# Tuning a nanobody against a DUF1330 protein

Target, a DUF1330 domain-containing protein from Rhodobacterales: MEDEFGQSFVNSPPFHRDGPKRGYWVISIRILDEARYFTYLEAAIDAIDSLGGRMVIRSPEVIVGVGTPKPRLVVVEFGSLADAQKAFEDIAQQTAMLLYEGIAEYDLAIVEGYDDFG

Starting nanobody, numbered sequentially along its chain: QVQLQESGGGVVGPGGSLRLACAFSGRTNESDEQAWFRQTPGEERDFVAAITQLLGTTSYGDFVEGRFTITRDNAKNTVNLQMNFLKPEDTADYYCAAFGGDGGGGFSFYWGQGTQVTVSS

This is the structural model for those sequences.
Amino acid sequence: MEDEFGQSFVNSPPFHRDGPKRGYWVISIRILDEARYFTYLEAAIDAIDSLGGRMVIRSPEVIVGVGTPKPRLVVVEFGSLADAQKAFEDIAQQTAMLLYEGIAEYDLAIVEGYDDFG
Amino acid sequence: QVQLQESGGGVVGPGGSLRLACAFSGRTNESDEQAWFRQTPGEERDFVAAITQLLGTTSYGDFVEGRFTITRDNAKNTVNLQMNFLKPEDTADYYCAAFGGDGGGGFSFYWGQGTQVTVSS
Repeated sequence: MEDEFGQSFVNSPPFHRDGPKRGYWVISIRILDEARYFTYLEAAIDAIDSLGGRMVIRSPEVIVGVGTPKPRLVVVEFGSLADAQKAFEDIAQQTAMLLYEGIAEYDLAIVEGYDDFG
Repeated sequence: QVQLQESGGGVVGPGGSLRLACAFSGRTNESDEQAWFRQTPGEERDFVAAITQLLGTTSYGDFVEGRFTITRDNAKNTVNLQMNFLKPEDTADYYCAAFGGDGGGGFSFYWGQGTQVTVSS
């Protein structure tokens, strides 16, 4: 819905965001089967877009500060925590993400964003 | 949207070499990872190689066995696949791919049209 509206956010934003705090999927990934992962990734991108998600971080590699994090990180932004939860329920119901077991190891956390402006 | 152009395919004898190139333009200039795949008729697509934009980290399919090298030329905005010691089983359509940000705040996955590599026995 807010296509190009990431562009509307390129200037310095005010101290607070409009509307409710955003919701996020935070996903860390280790690929087990590259061929199938990249094919699955194309379909996953389409599904995320259709559910109202916006991929705000997609990093095929991380610079490790400490510990042993998984080597890939994806963050998807939704309009609210409730939106993020609903989107995950919809994808889980379709079993598409469960069918990728064996293609990658992943953790998916659903969290609410912090209000930068109080 | 097709913004990838492959070149360098052809026919070569066993043990020979070929260099494939994939030129990126438009939205694919903002990709954070590029890859090569291959496919033979009736089979699933095989992963050949990938390279990341930020650190240049490379990965290869098991069948490559050190014979192929993926490189990125940022000045030309190309990703190249040097293929050495080619075997008849390397005969396939080779596809480049790019994925990452699309300039509009989204994320996109782009495929090239493919280039045929034939290794004659």

All structures and binding outcomes here are computed predictions, untested by experiment.

## The binder's three CDR loops

Q: In round 1, is S31->N predicted to be deleterious to binding?

A: No, it is advantageous, and N31 enters the parent sequence. Neither serine nor asparagine at this CDR1 position touches the target steadily. Elsewhere, binder A50 now rests against target F38 and binder S59 hydrogen-bonds to target E34, so the benefit may be indirect.

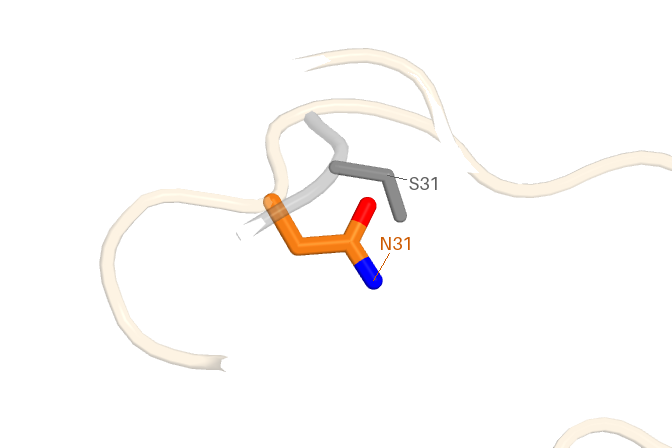
S31->N, with the old side chain gray and the new one orange; target residues, blue in close-ups, are too distant to appear here. Dashes in these pictures mark polar contacts in a single prediction; some don't hold up in repeat predictions, and the text doesn't count them.

Q: Does Q53->G/F109->I make the modelled binder stickier?

A: No, less sticky, so the parent sequence stays. Binder position 53 only grazes target E61 either way. I109 keeps the phenylalanine's contacts with target L41 and E42 and adds I45, but binder S59 lets go of target E34, and binder F99 of target R58. Those losses may outweigh the local gain.

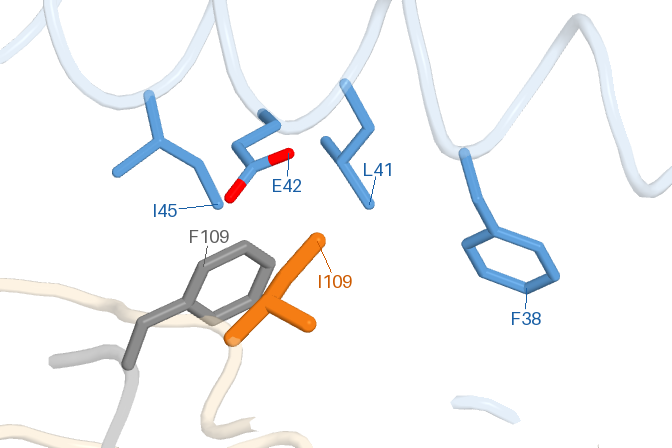
F109->I beside target F38, L41, E42 and I45.

Q: Good or bad for predicted binding: F99->Q/F107->Y?

A: Very bad, and the pair is dropped. In CDR3, F99 lies against target L41 and R58, and F107 against target M55 and R58. Added polarity may suit this largely greasy patch poorly, but the variant cannot be placed reliably, so its contacts are unknown.

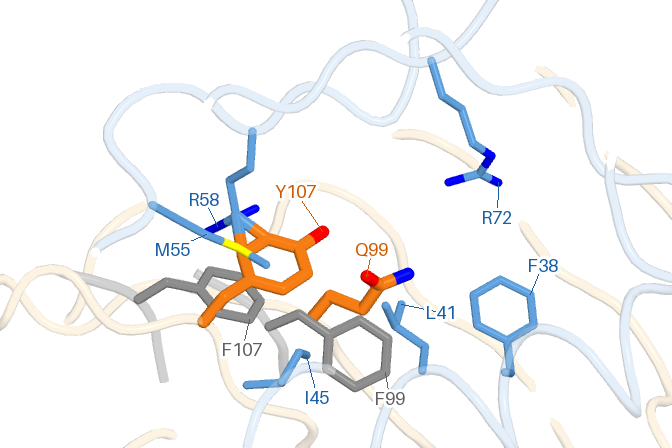
F99->Q/F107->Y with target F38, L41, I45, M55, R58 and R72.

## Around target E34 and F38

Q: Is S59->Y/G106->R expected to harm binding?

A: No, it helps, and both substitutions join the parent sequence. In CDR2, tyrosine trades serine's hydrogen bond to target E34 for broader packing across target I31, E34 and F38. In CDR3, arginine leans on target R54, which glycine hardly reaches. Binder L54 also gains contact with target E61 and I63. This round cannot divide the credit.

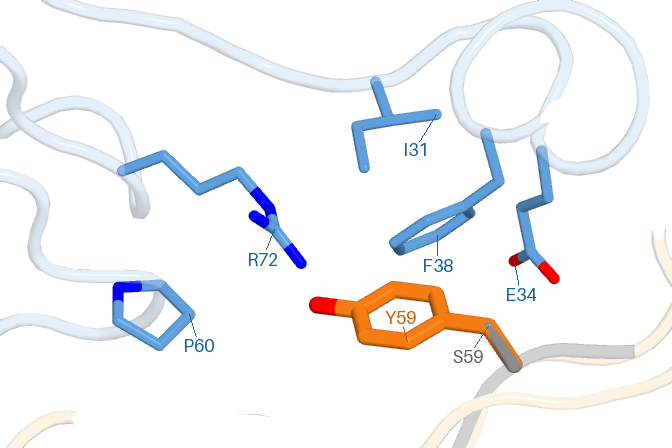
S59->Y among target I31, E34, F38, P60 and R72.

Q: Does Y59->T make the binder stickier in the prediction?

A: No, less sticky, and Y59 stays. Threonine still meets target E34 and F38 but misses I31, and the backbone of binder Y60 loses its hydrogen bond to target E34. This lone substitution suggests that the aromatic ring's reach matters.

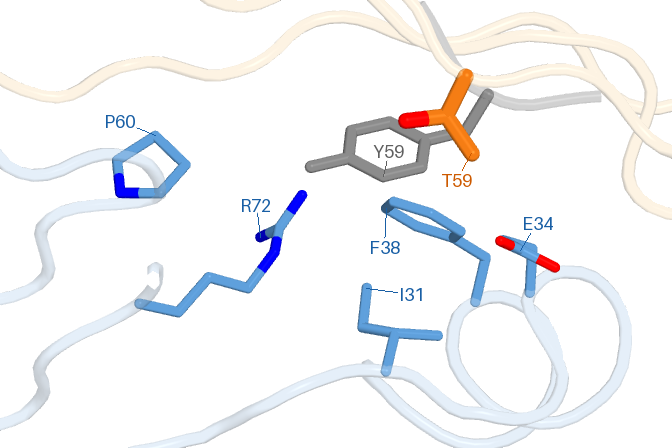
Y59->T with target I31, E34, F38, P60 and R72.

Q: Good or bad for modelled binding: L54->S/F99->V?

A: Very bad, and neither is kept. Serine gives up leucine's packing against target E61 and I63, along with the backbone hydrogen bond to E61. Valine meets target L41, whereas F99 by now only skims target R58. Binder R106 and F109 gain contacts, but binder Y59 leaves target I31 and F38, and the Y60 backbone bond goes. The damage may therefore extend along CDR2.

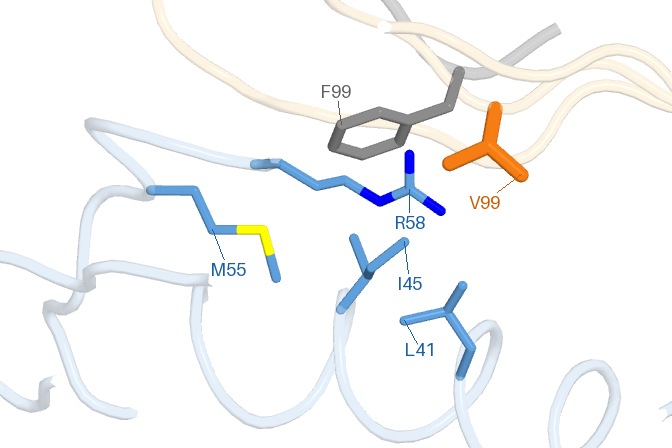
F99->V near target L41, I45, M55 and R58.

Q: Is E33->F/A50->R deleterious to computed binding?

A: Yes, severely, and the parent sequence stands. Binder E33 forms salt bridges with target R58 and R72, while binder A50 sits against target F38. No dependable complex emerges for the variant. Removing an acid and adding a bulky cation near two target arginines plausibly spoils both charge and fit.

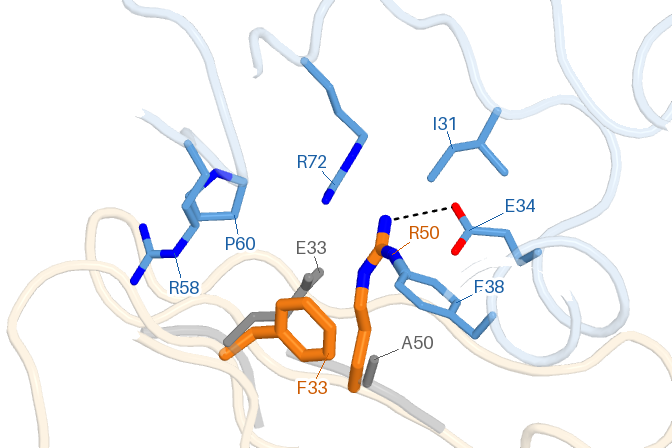
E33->F/A50->R with target I31, E34, F38, R58, P60 and R72.

Q: Is the binder predicted to be stickier with Y59->S/F99->V?

A: No, less sticky, so both are discarded. Serine retains only a faint touch on target E34 in place of tyrosine's broad packing, and the binder's Y60 backbone bond disappears again. Valine contacts target L41 and R58, and binder D32 gains a salt bridge to R58, apparently without making up the loss.

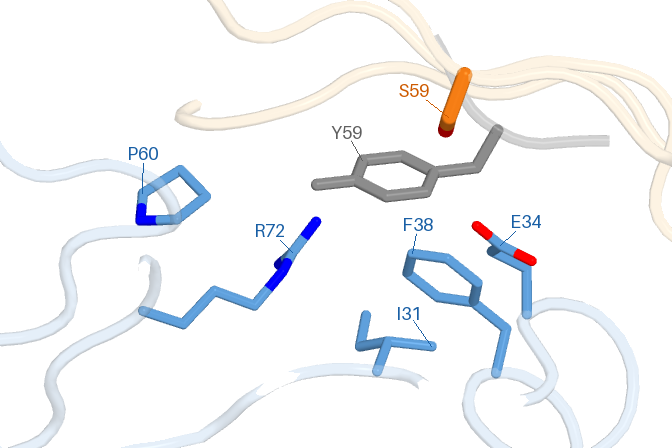
Y59->S beside target I31, E34, F38, P60 and R72.

## The target loop at P60 and E61, and binder position 99

Q: Good or bad for predicted affinity: L54->H?

A: Neither, and L54 remains. Histidine loses the packing against target E61 and I63 but preserves the backbone hydrogen bond to E61. That side-chain packing seems dispensable.

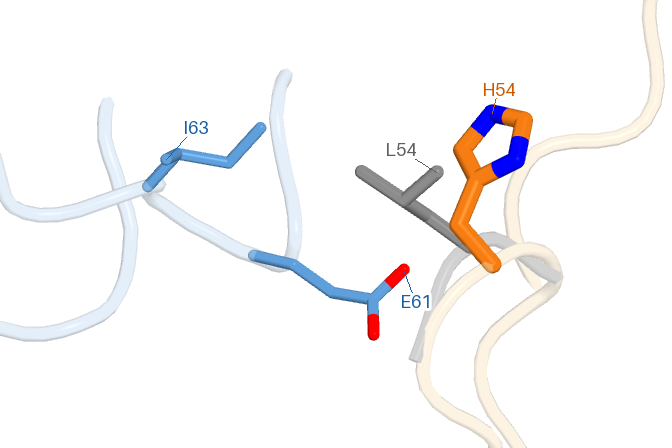
L54->H next to target E61 and I63.

Q: Is T52->F/F99->Y expected to be deleterious?

A: Yes, strongly, and the pair is rejected. Binder T52 fits against target P60 and E61 and hydrogen-bonds to E61, while F99 just brushes target R58. Phenylalanine at 52 removes a hydroxyl and may crowd the loop. However, the variant has no trustworthy placement, and tyrosine at 99 could share the blame.

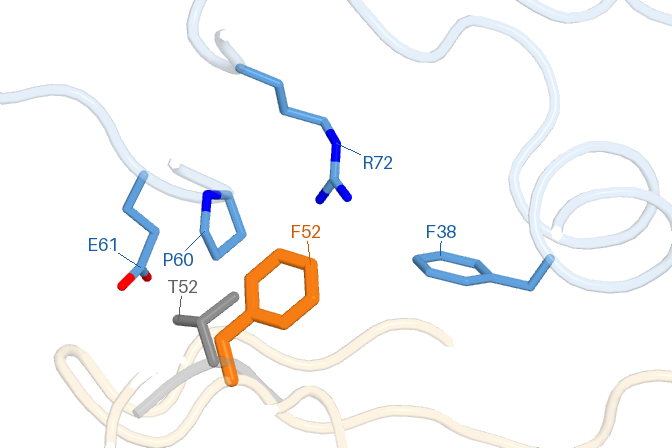
T52->F with target F38, P60, E61 and R72.

Q: Does Q53->M make the modelled binder stickier?

A: No, about equally sticky, so Q53 stays. Both side chains scarcely reach target E61, which probably leaves their chemistry little to influence.

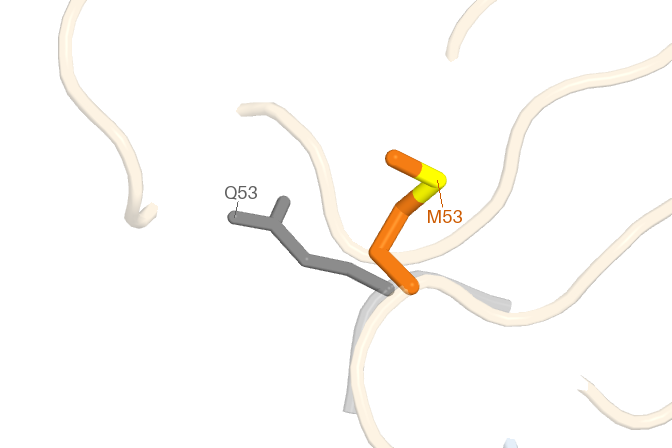
Q53->M, with no target residue near enough to draw.

Q: Good or bad for computed binding: L55->G/F99->I?

A: Good, and both enter the parent sequence. Glycine sheds leucine's packing against target E61 but keeps the backbone hydrogen bond, while binder L54 loses its hold on target E61 and I63. Isoleucine replaces a marginal touch on target R58 with packing against target F38 and L41. A branched aliphatic group may suit that hydrophobic helix face, although neither substitution is tested alone.

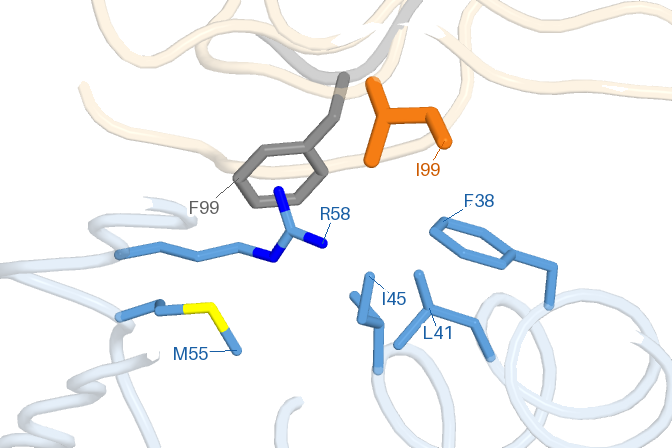
F99->I among target F38, L41, I45, M55 and R58.

## Across the binding face and its rim

Q: Is Y59->S/S108->Y predicted to damage binding?

A: Yes, greatly, and neither is retained. In the parent sequence, Y59 covers target I31, E34 and F38 and now hydrogen-bonds to target R72. In the variant the binder shifts, leaving serine only glancing off target Y100. Y108 finds no stable partner, where S108 grazes target I45. Binder Y60 also parts from target E34, and binder F107 from target R58, consistent with the loss of an anchor.

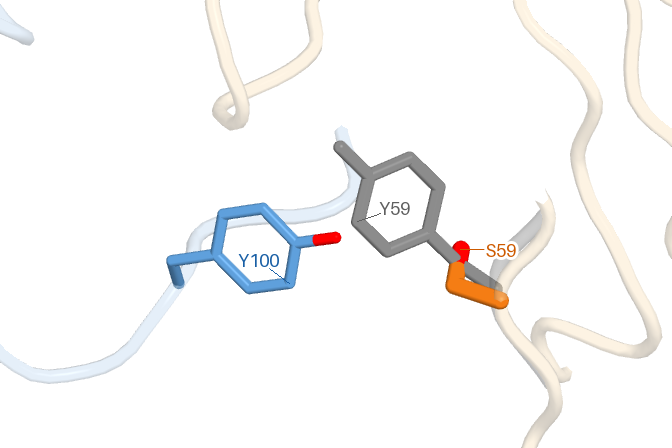
Y59->S near target Y100, with the old binder laid onto the new pose.

Q: Does N31->V/E33->D raise predicted stickiness?

A: No, the binder is far less sticky, and the parent sequence holds. Valine loses asparagine's light contacts with target R58, S59 and P60. Aspartate keeps the salt bridges to target R58 and R72 but lacks glutamate's packing against target F38 and P60. Binder I99 also leaves F38, though binder D32 gains a bridge to R58. Charge alone may be insufficient at 33, but valine could contribute to the decline.

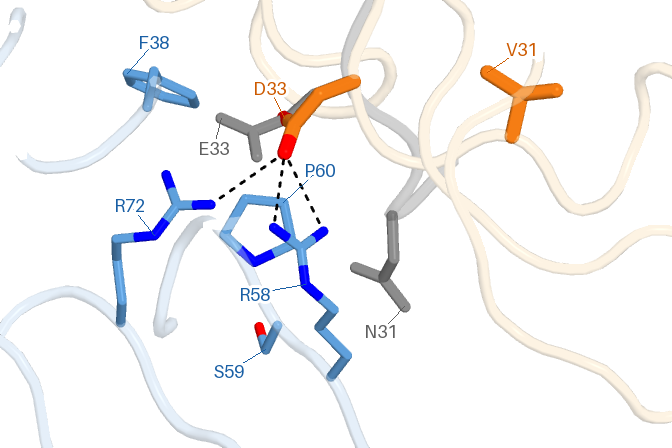
N31->V/E33->D with target F38, R58, S59, P60 and R72.

Q: Good or bad for expected binding: T52->I/Y59->Q?

A: Very bad, so both are set aside. Isoleucine lacks threonine's hydroxyl for bonding to target E61, and glutamine lacks the ring that spans target I31, E34 and F38. Either loss could matter, but the modelled complex is too uncertain to show new contacts.

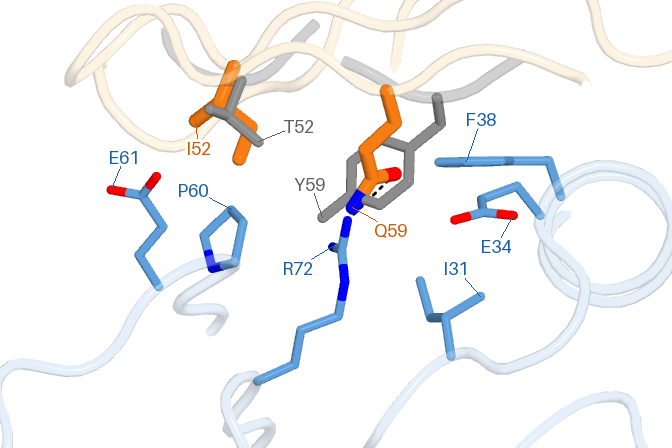
T52->I/Y59->Q with target I31, E34, F38, P60, E61 and R72.

Q: Is Q53->W deleterious to modelled binding?

A: No, it is neutral, and Q53 is kept. Neither residue makes lasting contact with the target, which probably explains why so large a ring is tolerated.

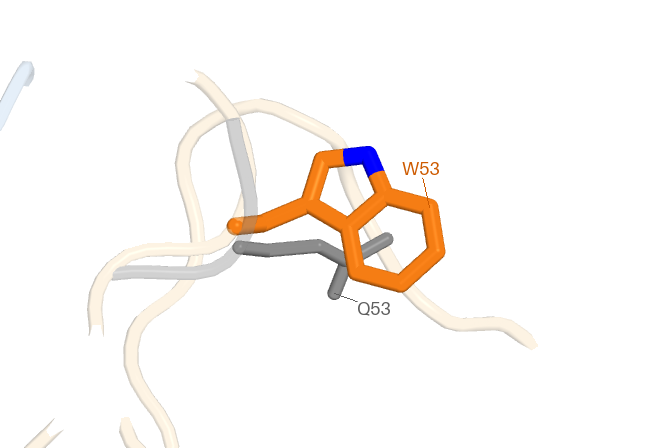
Q53->W, with no target residue close enough to show.

## The whole interface

The best design carries S31->N/L55->G/S59->Y/F99->I/G106->R and is predicted to bind far better than the start, with a confidently modelled interface.

Final sequence: QVQLQESGGGVVGPGGSLRLACAFSGRTNENDEQAWFRQTPGEERDFVAAITQLGGTTYYGDFVEGRFTITRDNAKNTVNLQMNFLKPEDTADYYCAAIGGDGGGRFSFYWGQGTQVTVSS

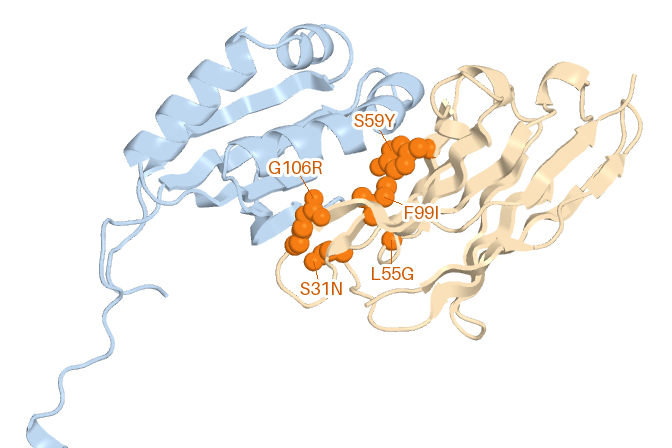
The final complex, with the target pale blue, the binder pale orange and the side chains that differ from the start as orange spheres.

The predictions favor hydrophobic cover for the target helix bearing F38, L41 and I45, supplied by binder F37, F47, A50, Y59, I99, F107 and F109. Tyrosine at 59 has the clearest support, combining broad packing with a hydrogen bond to target R72. Isoleucine at 99, glycine at 55 and arginine at 106, which ends up salt-bridged to target D49, are supported only as members of pairs. Asparagine at 31 helps without a steady contact.

Among polar contacts, the predictions favor glutamate at binder 33, which pairs with target R58 and R72 while also packing. Binder T52, T57 and the G55 backbone hydrogen-bond to target E61, and the framework's Y60 backbone and W111 bond to target E34 and E42, respectively.

Binder position 53 tolerates methionine or tryptophan, and 54 tolerates histidine, without predicted gain. The predictions argue against shrinking Y59 and, on the weaker evidence of paired substitutions, against shortening or neutralizing E33, putting bulk at 50 or 52, and adding polarity at 99 or 107.